Substitutions in an antibody Fv against a Rhodobacterales response regulator

The starting design is an antibody Fv modelled against a response regulator receiver protein from Rhodobacterales. Its heavy chain lies along an exposed strand of the target, and its light chain rests against neighboring helices.

Target: MALTKIYAIDDDMLDRKMLQRVVERSGKVNSLELYSYAESAIEELERCDRLPELILLDINMPRMNGFEFLEIVDEKLSQAQPPVKVALLTTSSNPADARKAESFASVGWFLSKPLGRDMLDQLVSEFS

Starting design: VH: EVQLLESGGGLVQPGGSLRLSCAASGFTSDYKYMSWVRQAPGKGLELVSDINVGGDSVATYYSDSVKDRFTISRDDSKNTLYLQMNSLRAEDTAVYYCTVGNILYLAYWGQGTLVTVSS VL: DIQLTQSPSSLSASVGDRVTITCRASQSVSDDGVNFLHWYQQKPGKAPKLLIYRASTLQSGVPSRFSGSGSGTDFTLTISSLQPEDFATYYCQHKEDYKATFGGGTKVEIK

Backbone model:
Amino acid sequence: MALTKIYAIDDDMLDRKMLQRVVERSGKVNSLELYSYAESAIEELERCDRLPELILLDINMPRMNGFEFLEIVDEKLSQAQPPVKVALLTTSSNPADARKAESFASVGWFLSKPLGRDMLDQLVSEFS
Amino acid sequence: EVQLLESGGGLVQPGGSLRLSCAASGFTSDYKYMSWVRQAPGKGLELVSDINVGGDSVATYYSDSVKDRFTISRDDSKNTLYLQMNSLRAEDTAVYYCTVGNILYLAYWGQGTLVTVSS
Amino acid sequence: DIQLTQSPSSLSASVGDRVTITCRASQSVSDDGVNFLHWYQQKPGKAPKLLIYRASTLQSGVPSRFSGSGSGTDFTLTISSLQPEDFATYYCQHKEDYKATFGGGTKVEIK
């Protein structure tokens, strides 16, 4: 099973490179679009002809953080056909962040960084 | 259907410069990796440069034979890929192909544009 | 860096023959059941065309006489019954971290 398109939104260059390698080695994703800024991803979501199937979203980013991103796009993502799913990625164990994540319909996962190969494989398997 | 149209090839003297362009159209939304691949007369295929064309985080690769002389770039508003070639050498003579693909392979290829570097 | 060695470098065969081309990688290009090795066909004067991806999956529109197999370091492209239109050079390819590497090619000539 292969996904056509995933976004990864994370301001940290090393984390984006790690995600790219994990996605590449899985062999289960055709395209990975990398965003260092949430605003850039919003612009593309508003104009693209095909939405991603999965967004890997870091919470802690400059200018617009992951929760602020979701406040803007969650309705569009959750109401798409098929729905766009979000996996939130964090280094935080803060219970308030986990509770806030639950308020967004598009969020299916709240995960610790780094995202490993086994977890990516599990995420992809849920799209069958 | 995917279409890739290369342009900008031609005859140039050693030490000169050229800029290649590749206009992409069709079903390209699923393929967000583009590259330049060249083929010298009678020889095999050699990667020149690769770039992601989706997202705002640009990652590039250059083969050692062209590093510091060639620059790959993109203009997403025109869905166009560029290759700026400086300090050209005779060994850069080749047909240059534009490709689009996914993270693993080069799914679609243009017909190529010939660059000849000769005195 | 991974090097890909194809053999033979050229061959001549008759229409209807079974043709086998090999590609050997300098180190494994497989991971957890996924083979990161792909095949391209290039007819004279034409651009290359993707033929097989992930070692064994045919690209849409590719005739069923083409097949691929292998894992790890050793891969094979087979044409089960060679046709006149199969006169071409065949390349294997691996891509990792934006680095695409090609084999040296195998030229197939029809007798």
């Amino acid at each position: 099973m292969a996904l056509t398109k995933i976004y990864a939104i994370d301001d940290d260059m090393l984390d984006r490179k790690m995600l790219q390698r994990v996605v590449e080695r899985s062999g289960k994703v055709n395209s990975l679009e990398l965003y260092s800024y949430a605003e850039s991803a919003i612009e593309e979501l508003e104009r693209c002809d095909r939405l991603p199937e999965l967004i890997l979203l870091d919470i802690n980013m400059p200018r617009m953080n992951g929760f602020e991103f979701l406040e803007i796009v969650d309705e569009k993502l959750s109401q798409a056909q098929p729905p766009v799913k979000v996996a939130l990625l964090t280094t935080s164990s803060n219970p308030a962040d986990a509770r806030k994540a639950e308020s967004f319909a598009s969020v299916g996962w709240f995960l610790s960084k780094p995202l490993g190969r086994d977890m990516l494989d599990q995420l992809v398997s849920e799209f069958s | 259907e995917v279409q890739l149209l290369e342009s900008g090839g031609g005859l140039v003297q050693p030490g000169g410069s050229l800029r290649l362009s590749c206009a992409a159209s069709g079903f390209t939304s699923d393929y967000k990796y583009m590259s330049w691949v060249r083929q010298a007369p009678g020889k095999g295929l050699e990667l020149v440069s690769d770039i992601n064309v989706g997202g705002d985080s640009v990652a590039t690769y250059y083969s050692d034979s062209v590093k510091d002389r060639f620059t790959i770039s993109r203009d997403d508003s025109k869905n166009t890929l560029y290759l700026q070639m400086n300090s050209l050498r005779a060994e850069d003579t080749a047909v240059y192909y534009c490709t689009v693909g996914n993270i693993l392979y080069l799914a679609y290829w243009g017909q190529g544009t010939l660059v000849t570097v000769s005195s | 860096d991974i090097q890909l060695t194809q053999s033979p470098s050229s061959l001549s065969a008759s229409v209807g023959d079974r043709v086998t081309i090999t590609c050997r990688a300098s180190q494994s290009v497989s991971d957890d059941g996924v083979n990161f090795l792909h095949w391209y066909q290039q007819k004279p004067g034409k651009a290359p065309k993707l033929l097989i991806y992930r070692a064994s999956t045919l690209q849409s529109g590719v005739p069923s006489r083409f097949s691929g197999s292998g894992s790890g370091t050793d891969f094979t492209l087979t044409i089960s019954s060679l046709q006149p239109e199969d006169f071409a050079t065949y390349y294997c390819q691996h891509k990792e971290d934006y680095k695409a590497t090609f084999g040296g090619g195998t030229k197939v000539e029809i007798k």

Numbering runs sequentially along each chain, not by an antibody scheme. Every structure here, and every gain, loss or lack of change, is a computed estimate rather than a measurement.

Heavy-chain CDR-H2 and CDR-H3 make backbone hydrogen bonds with target L34 and N30, respectively, while CDR-H1 reaches target R50. Acidic light-chain residues face target R25 and R117. Each variant is built on and compared with the reference, the best design so far, which is initially the starting design.

1. What happens with heavy-chain F27->M + D56->M? The variant ranks far worse, with no reliable pose. F27, in CDR-H1, has no steady target contact in the reference. D56, in CDR-H2, hydrogen-bonds to the backbone of target L34, S36 and Y37 and to the side chains of S36 and S40. Methionine cannot replace a carboxylate in such a network, a likely cause, though F27 may also support its own loop.

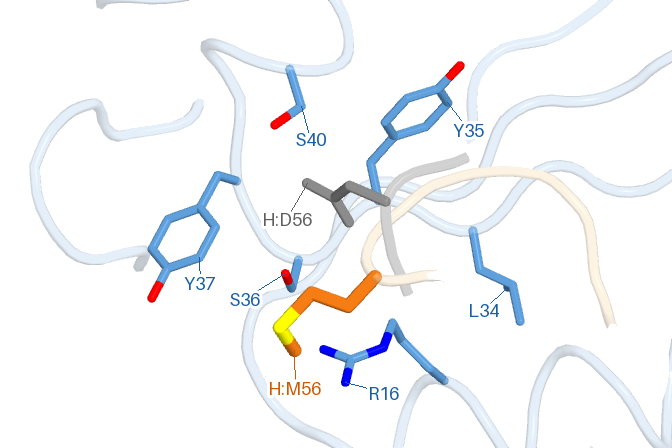
Heavy-chain D56->M is overlaid on the reference pose near target L34, S36, Y37 and S40, with the old side chain gray, the new one orange and target residues blue. Each close-up shows one of several predicted models, with close polar atoms joined by dashes; the text goes by what most predictions agree on, which may be fewer bonds.

2. How does light-chain S30->V + F36->Y fare? It ranks worse. In CDR-L1, S30 only grazes target R25, and valine makes no steady contact. F36 rests against target R25 and G27; tyrosine keeps G27 and hydrogen-bonds to the backbone of S26 and G27, but leaves R25. Despite some gains elsewhere, hydrogen bonds from heavy-chain Y33 to target L32 and from light-chain D97 to target E24 disappear, which may offset the new ones.

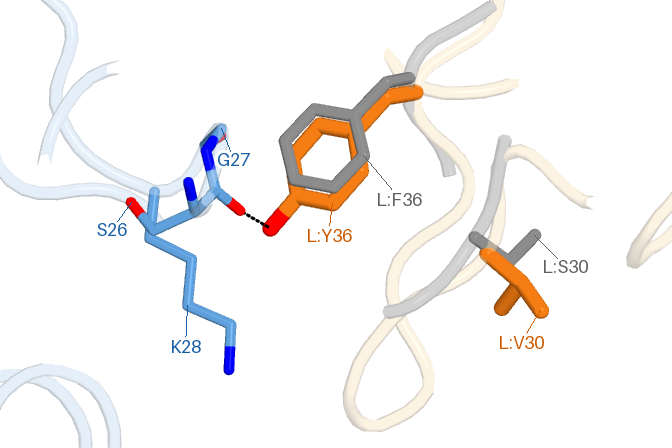
Light-chain F36->Y + S30->V is shown near target S26, G27 and K28, with the old binder overlaid on the new pose.

3. What is the effect of heavy-chain G54->I + S57->D? It is computed to be highly unfavorable, and no dependable complex emerges. In the reference, G54 skims target E33 and L34, while S57 hydrogen-bonds to R16 and pairs its backbone with L34. Aspartate might seem to suit an arginine, but either it or the bulky isoleucine could distort CDR-H2 where it meets the strand.

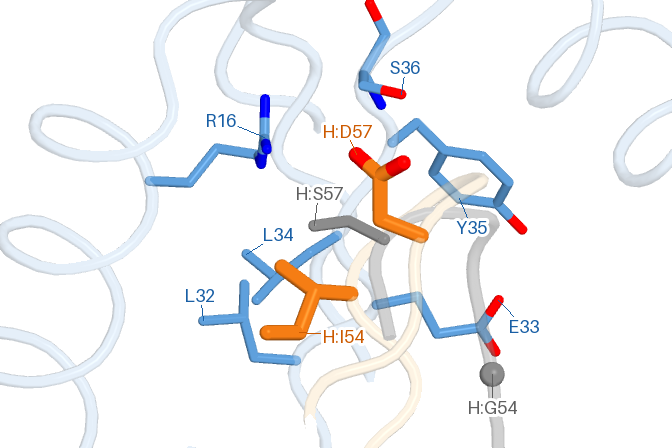
Heavy-chain S57->D + G54->I is overlaid on the reference pose beside target R16, E33 and L34.

4. Where does heavy-chain D30->S + L104->Y rank? Far below the reference, without a trustworthy pose. D30, in CDR-H1, touches target T4 and forms a salt bridge with R50, which neutral serine cannot make. Tyrosine also adds bulk in CDR-H3, where L104 brushes target E24 and G27. Either change could be responsible.

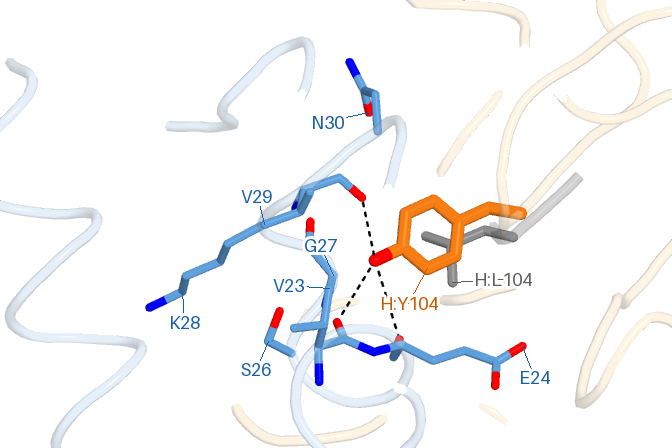
Heavy-chain L104->Y is shown near target E24, G27 and N30.

5. What follows from heavy-chain D56->G + light-chain D32->N? The variant is predicted to bind much more weakly, and its placement is uncertain. Glycine removes the side chain that hydrogen-bonds around target S36 and S40. Asparagine removes the charge that pairs light-chain D32 with target R117, although it should also ease repulsion from target D121. The larger polar network at stake makes heavy-chain D56 the likelier cause.

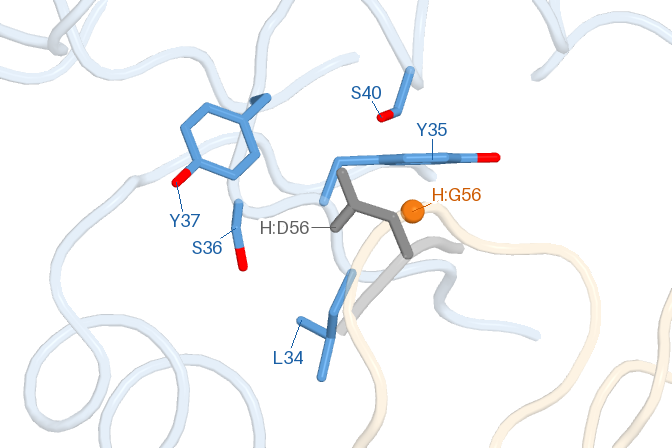
Heavy-chain D56->G is shown beside target S36, Y37 and S40.

6. How does heavy-chain D30->N + G55->A compare? It ranks much worse and yields no settled pose. Asparagine keeps the size of D30 but lacks the charge for its salt bridge with target R50. G55 lightly touches target E33, L34 and Y35, and even a methyl group might crowd that strand or strain the CDR-H2 turn.

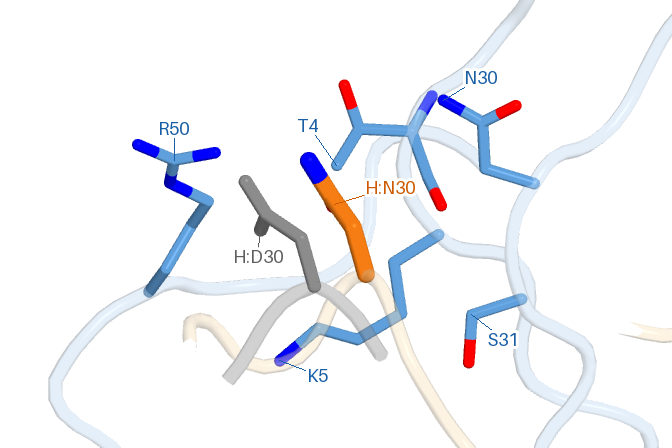
Heavy-chain D30->N is overlaid on the reference pose near target T4, K5 and R50.

7. What does light-chain D32->V + D97->H do? It is predicted to be harmful. Valine still touches target R117 but gives up the salt bridge. In CDR-L3, histidine leans on target R21, and both the backbone hydrogen bond and the like-charge approach of D97 to target E24 are gone. Light-chain F36 also leaves target R25, while heavy-chain I103 gains contact with target S31. Relieving repulsion apparently does not make up for the losses.

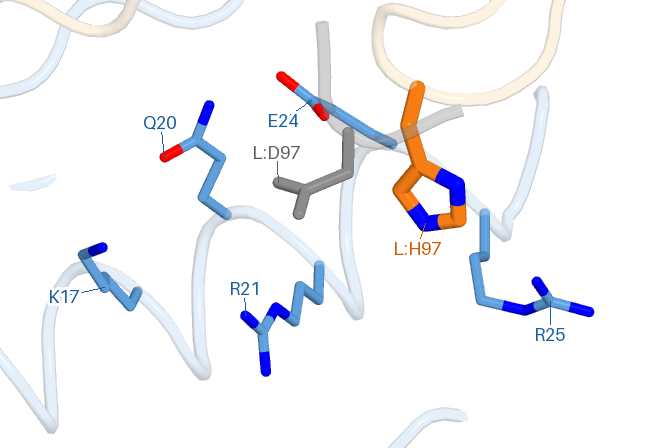
Light-chain D97->H is shown near target R21, E24 and R25.

8. What comes of heavy-chain D30->W + light-chain S30->W? The pair is computed to be strongly unfavorable, with no credible docking. One tryptophan replaces the acidic partner of target R50, and the other replaces a small serine that hardly reaches target R25. Large, uncharged rings may be a poor match for these polar surroundings.

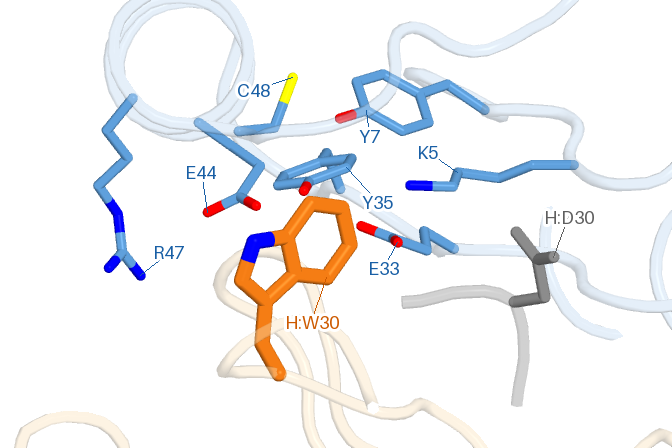
Heavy-chain D30->W is overlaid on the reference pose near target K5, E33, Y35 and E44.

9. How does heavy-chain D56->N + light-chain D31->I turn out? It ranks far worse, and the pose is unresolved. Asparagine resembles D56 in shape but swaps an accepting oxygen for a donor group, which may disrupt the bonds around target S36 and S40. Isoleucine cannot form the salt bridges of light-chain D31 with target R25 and R117, so the two effects cannot be separated.

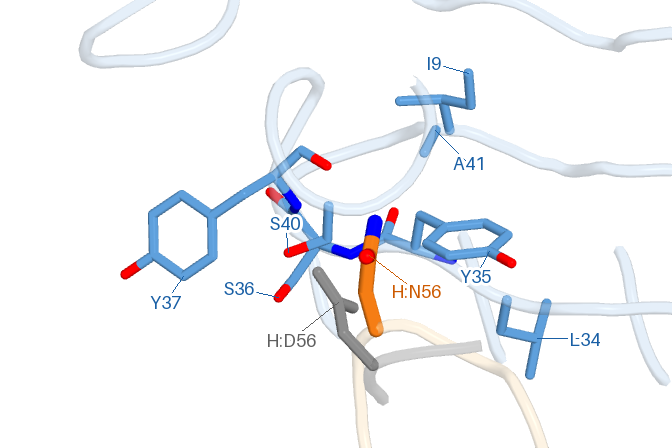
Heavy-chain D56->N is overlaid on the reference pose beside target S36, Y37 and S40.

10. What about heavy-chain D30->V + S57->P? This is predicted to be very harmful, leaving no reliable complex. Valine offers no charge to target R50. Proline lacks the hydroxyl and backbone NH of S57, and could upset its hydrogen bonds with target R16 and L34.

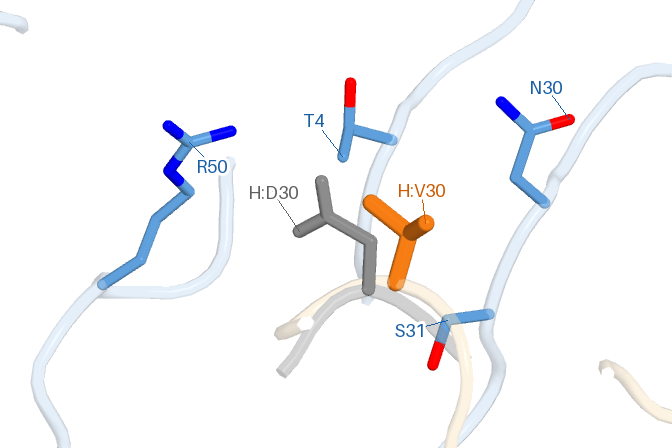
Heavy-chain D30->V is shown near target T4 and R50.

11. What results from heavy-chain F27->P + D56->F? Much weaker binding is predicted, with no clear placement on the target. Phenylalanine puts a nonpolar ring where D56 meets the hydroxyls and backbone of the target's S36 to S40 stretch. Proline replaces a residue with no steady target contact, but could reshape CDR-H1.

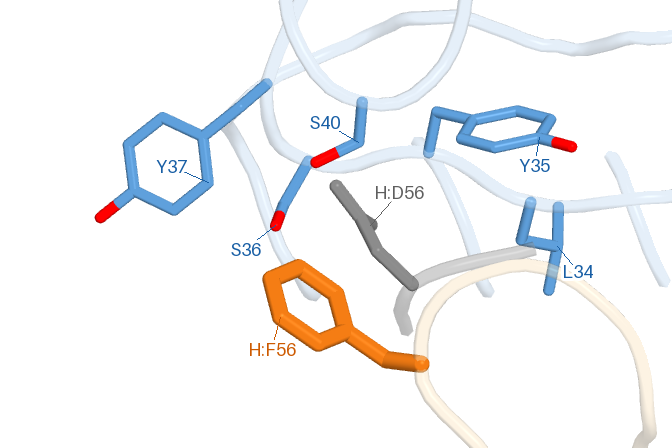
Heavy-chain D56->F is overlaid on the reference pose near target Y35, S36 and S40.

12. What is the outcome of heavy-chain N102->E + Y105->W? It ranks far better and becomes the reference. Both CDR-H3 positions face target N30. Glutamate keeps the packing of N102 but loses its hydrogen bond, while tryptophan lies against N30 where tyrosine only grazed it. Heavy-chain Y33 gains a hydrogen bond to target E24, and heavy-chain I103 reaches target S31. Against this, heavy-chain D30 nears the like-charged target D49, and the light chain loses its D31 and D32 salt bridges to target R25 and R117, respectively, and its D97 bond to E24. Closer CDR-H3 packing may help, but the contacts do not fully explain so large a gain, and neither substitution is tested alone.

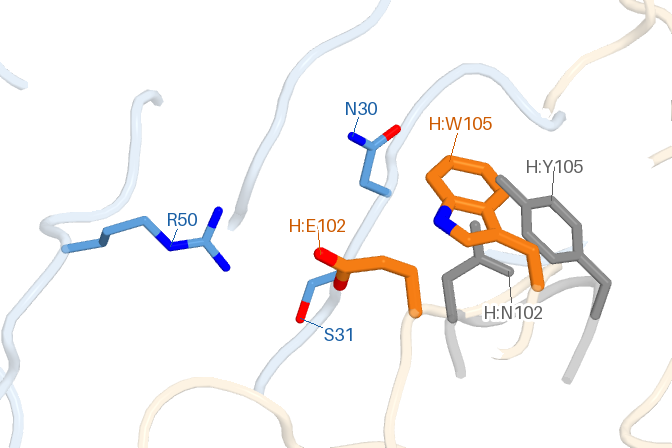
Heavy-chain N102->E + Y105->W is shown beside target N30, S31 and R50.

13. How does heavy-chain L104->H + light-chain F36->M perform? It is predicted to bind more tightly, and both substitutions carry forward into the new reference. Histidine hydrogen-bonds to the backbone of target E24, which leucine scarcely reached. Methionine touches only target G27, whereas phenylalanine also covered R25 and S26. Heavy-chain D30 gains a backbone hydrogen bond to target K5, and light-chain Y98 loses its packing against E24. A polar partner for the helix end is a plausible benefit, though the credit belongs to the pair.

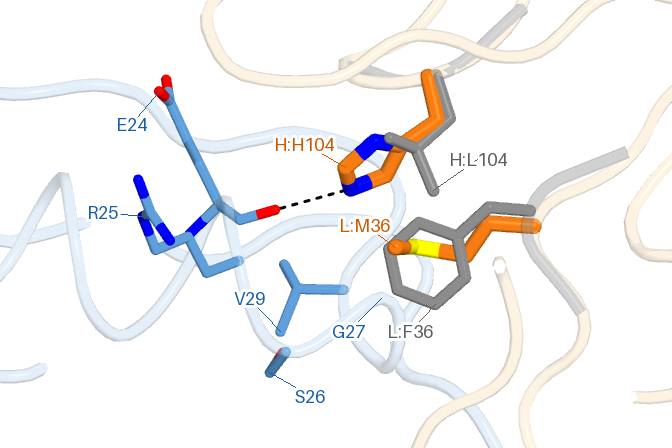
Light-chain F36->M + heavy-chain L104->H is shown near target E24, R25, S26 and G27.

14. Where does heavy-chain D56->L + light-chain R54->F land? It ranks far worse, with no convincing pose. Leucine is near aspartate in size but cannot accept hydrogen bonds from target S36 or S40. In CDR-L2, R54 hydrogen-bonds to target N30 and the backbone of G27, which phenylalanine cannot do. Both losses probably count.

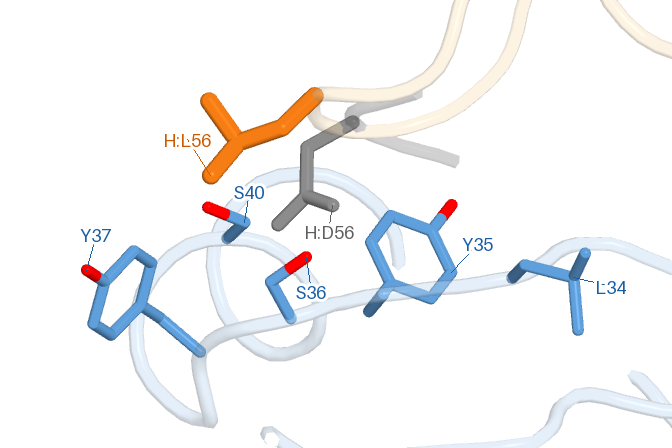
Heavy-chain D56->L is shown beside target S36, Y37 and S40.

15. And heavy-chain D56->T + light-chain R54->Y? This pair is computed to be very unfavorable, again without a dependable pose. Both new side chains carry hydroxyls, yet threonine lacks the carboxylate that engages target S36 and S40, and tyrosine lacks the flexible donor group that reaches target G27 and N30. Polarity alone seems insufficient at one or both sites.

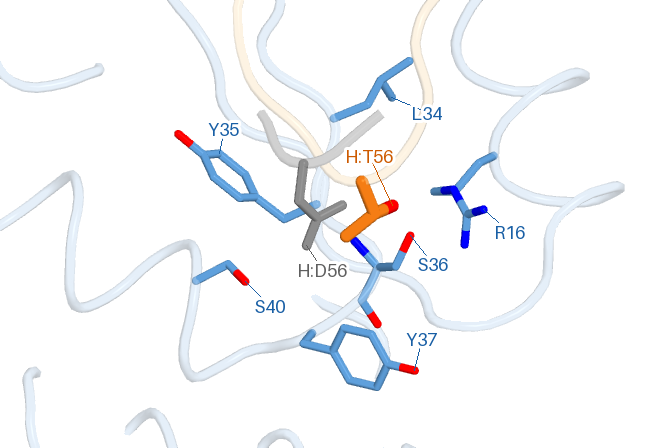
Heavy-chain D56->T is overlaid on the reference pose near target L34, S36 and S40.

16. What changes with heavy-chain D30->E + G54->N? The variant ranks worse, though it keeps a defined pose. Glutamate trades the backbone hydrogen bond to target K5 for a salt bridge, retains bonds to the backbone of D49 and R50, and stays near the negative charge of D49. Asparagine presses against target E33 and L34 and still bonds to the L34 backbone, but glycine's backbone-to-backbone pairing is lost. That loss may outweigh the added contacts.

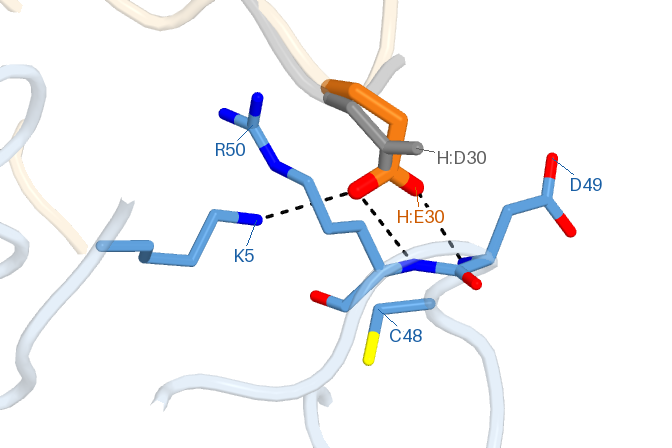
Heavy-chain D30->E is shown near target K5, D49 and R50.

The best design overall is variant 13, carrying heavy-chain N102->E + L104->H + Y105->W and light-chain F36->M. It ranks far better than the start, and its interface is predicted with confidence.

Final design: VH: EVQLLESGGGLVQPGGSLRLSCAASGFTSDYKYMSWVRQAPGKGLELVSDINVGGDSVATYYSDSVKDRFTISRDDSKNTLYLQMNSLRAEDTAVYYCTVGEIHWLAYWGQGTLVTVSS VL: DIQLTQSPSSLSASVGDRVTITCRASQSVSDDGVNMLHWYQQKPGKAPKLLIYRASTLQSGVPSRFSGSGSGTDFTLTISSLQPEDFATYYCQHKEDYKATFGGGTKVEIK

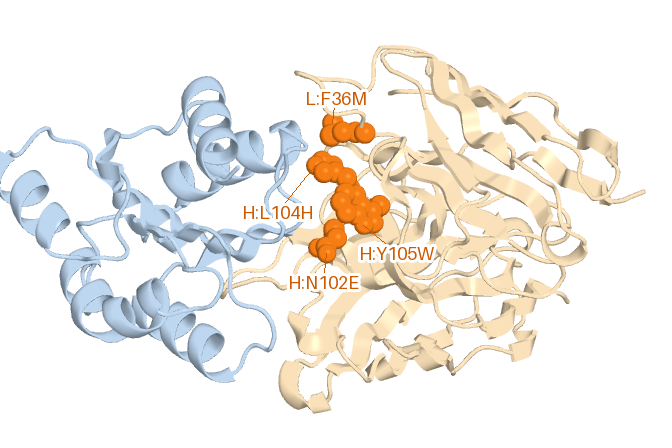
The whole final complex shows the target in pale blue, the binder in pale orange and the side chains that differ from the start as orange spheres.

What does this target want from a binder? The predictions favor backbone pairing along its exposed strand, with heavy-chain I103 at target N30 and heavy-chain G54 and D56 at target L34. They favor aspartate at heavy-chain 56 for the polar pocket around target S36 and S40, and an acid, preferably the original aspartate, at heavy-chain 30 near target K5 and R50. Every variant replacing either residue ranks worse, although each also carries a second substitution.

In CDR-H3, the favored set is an acidic E102, which forms a salt bridge with target R50 in the final model, a broad W105 ring against target N30, and a hydrogen-bonding H104 at the backbone of target E24. On the light chain, the best model has flexible, nonpolar M36 on target G27, R54 bonding to G27 and N30, and acidic D31, D32 and D97 paired with target R117, K28 and R25, respectively, though these salt bridges shift between models. The predictions argue against neutralizing the heavy-chain aspartates at 30 and 56, enlarging the CDR-H2 glycines, altering heavy-chain S57, or trading light-chain R54 for an aromatic ring.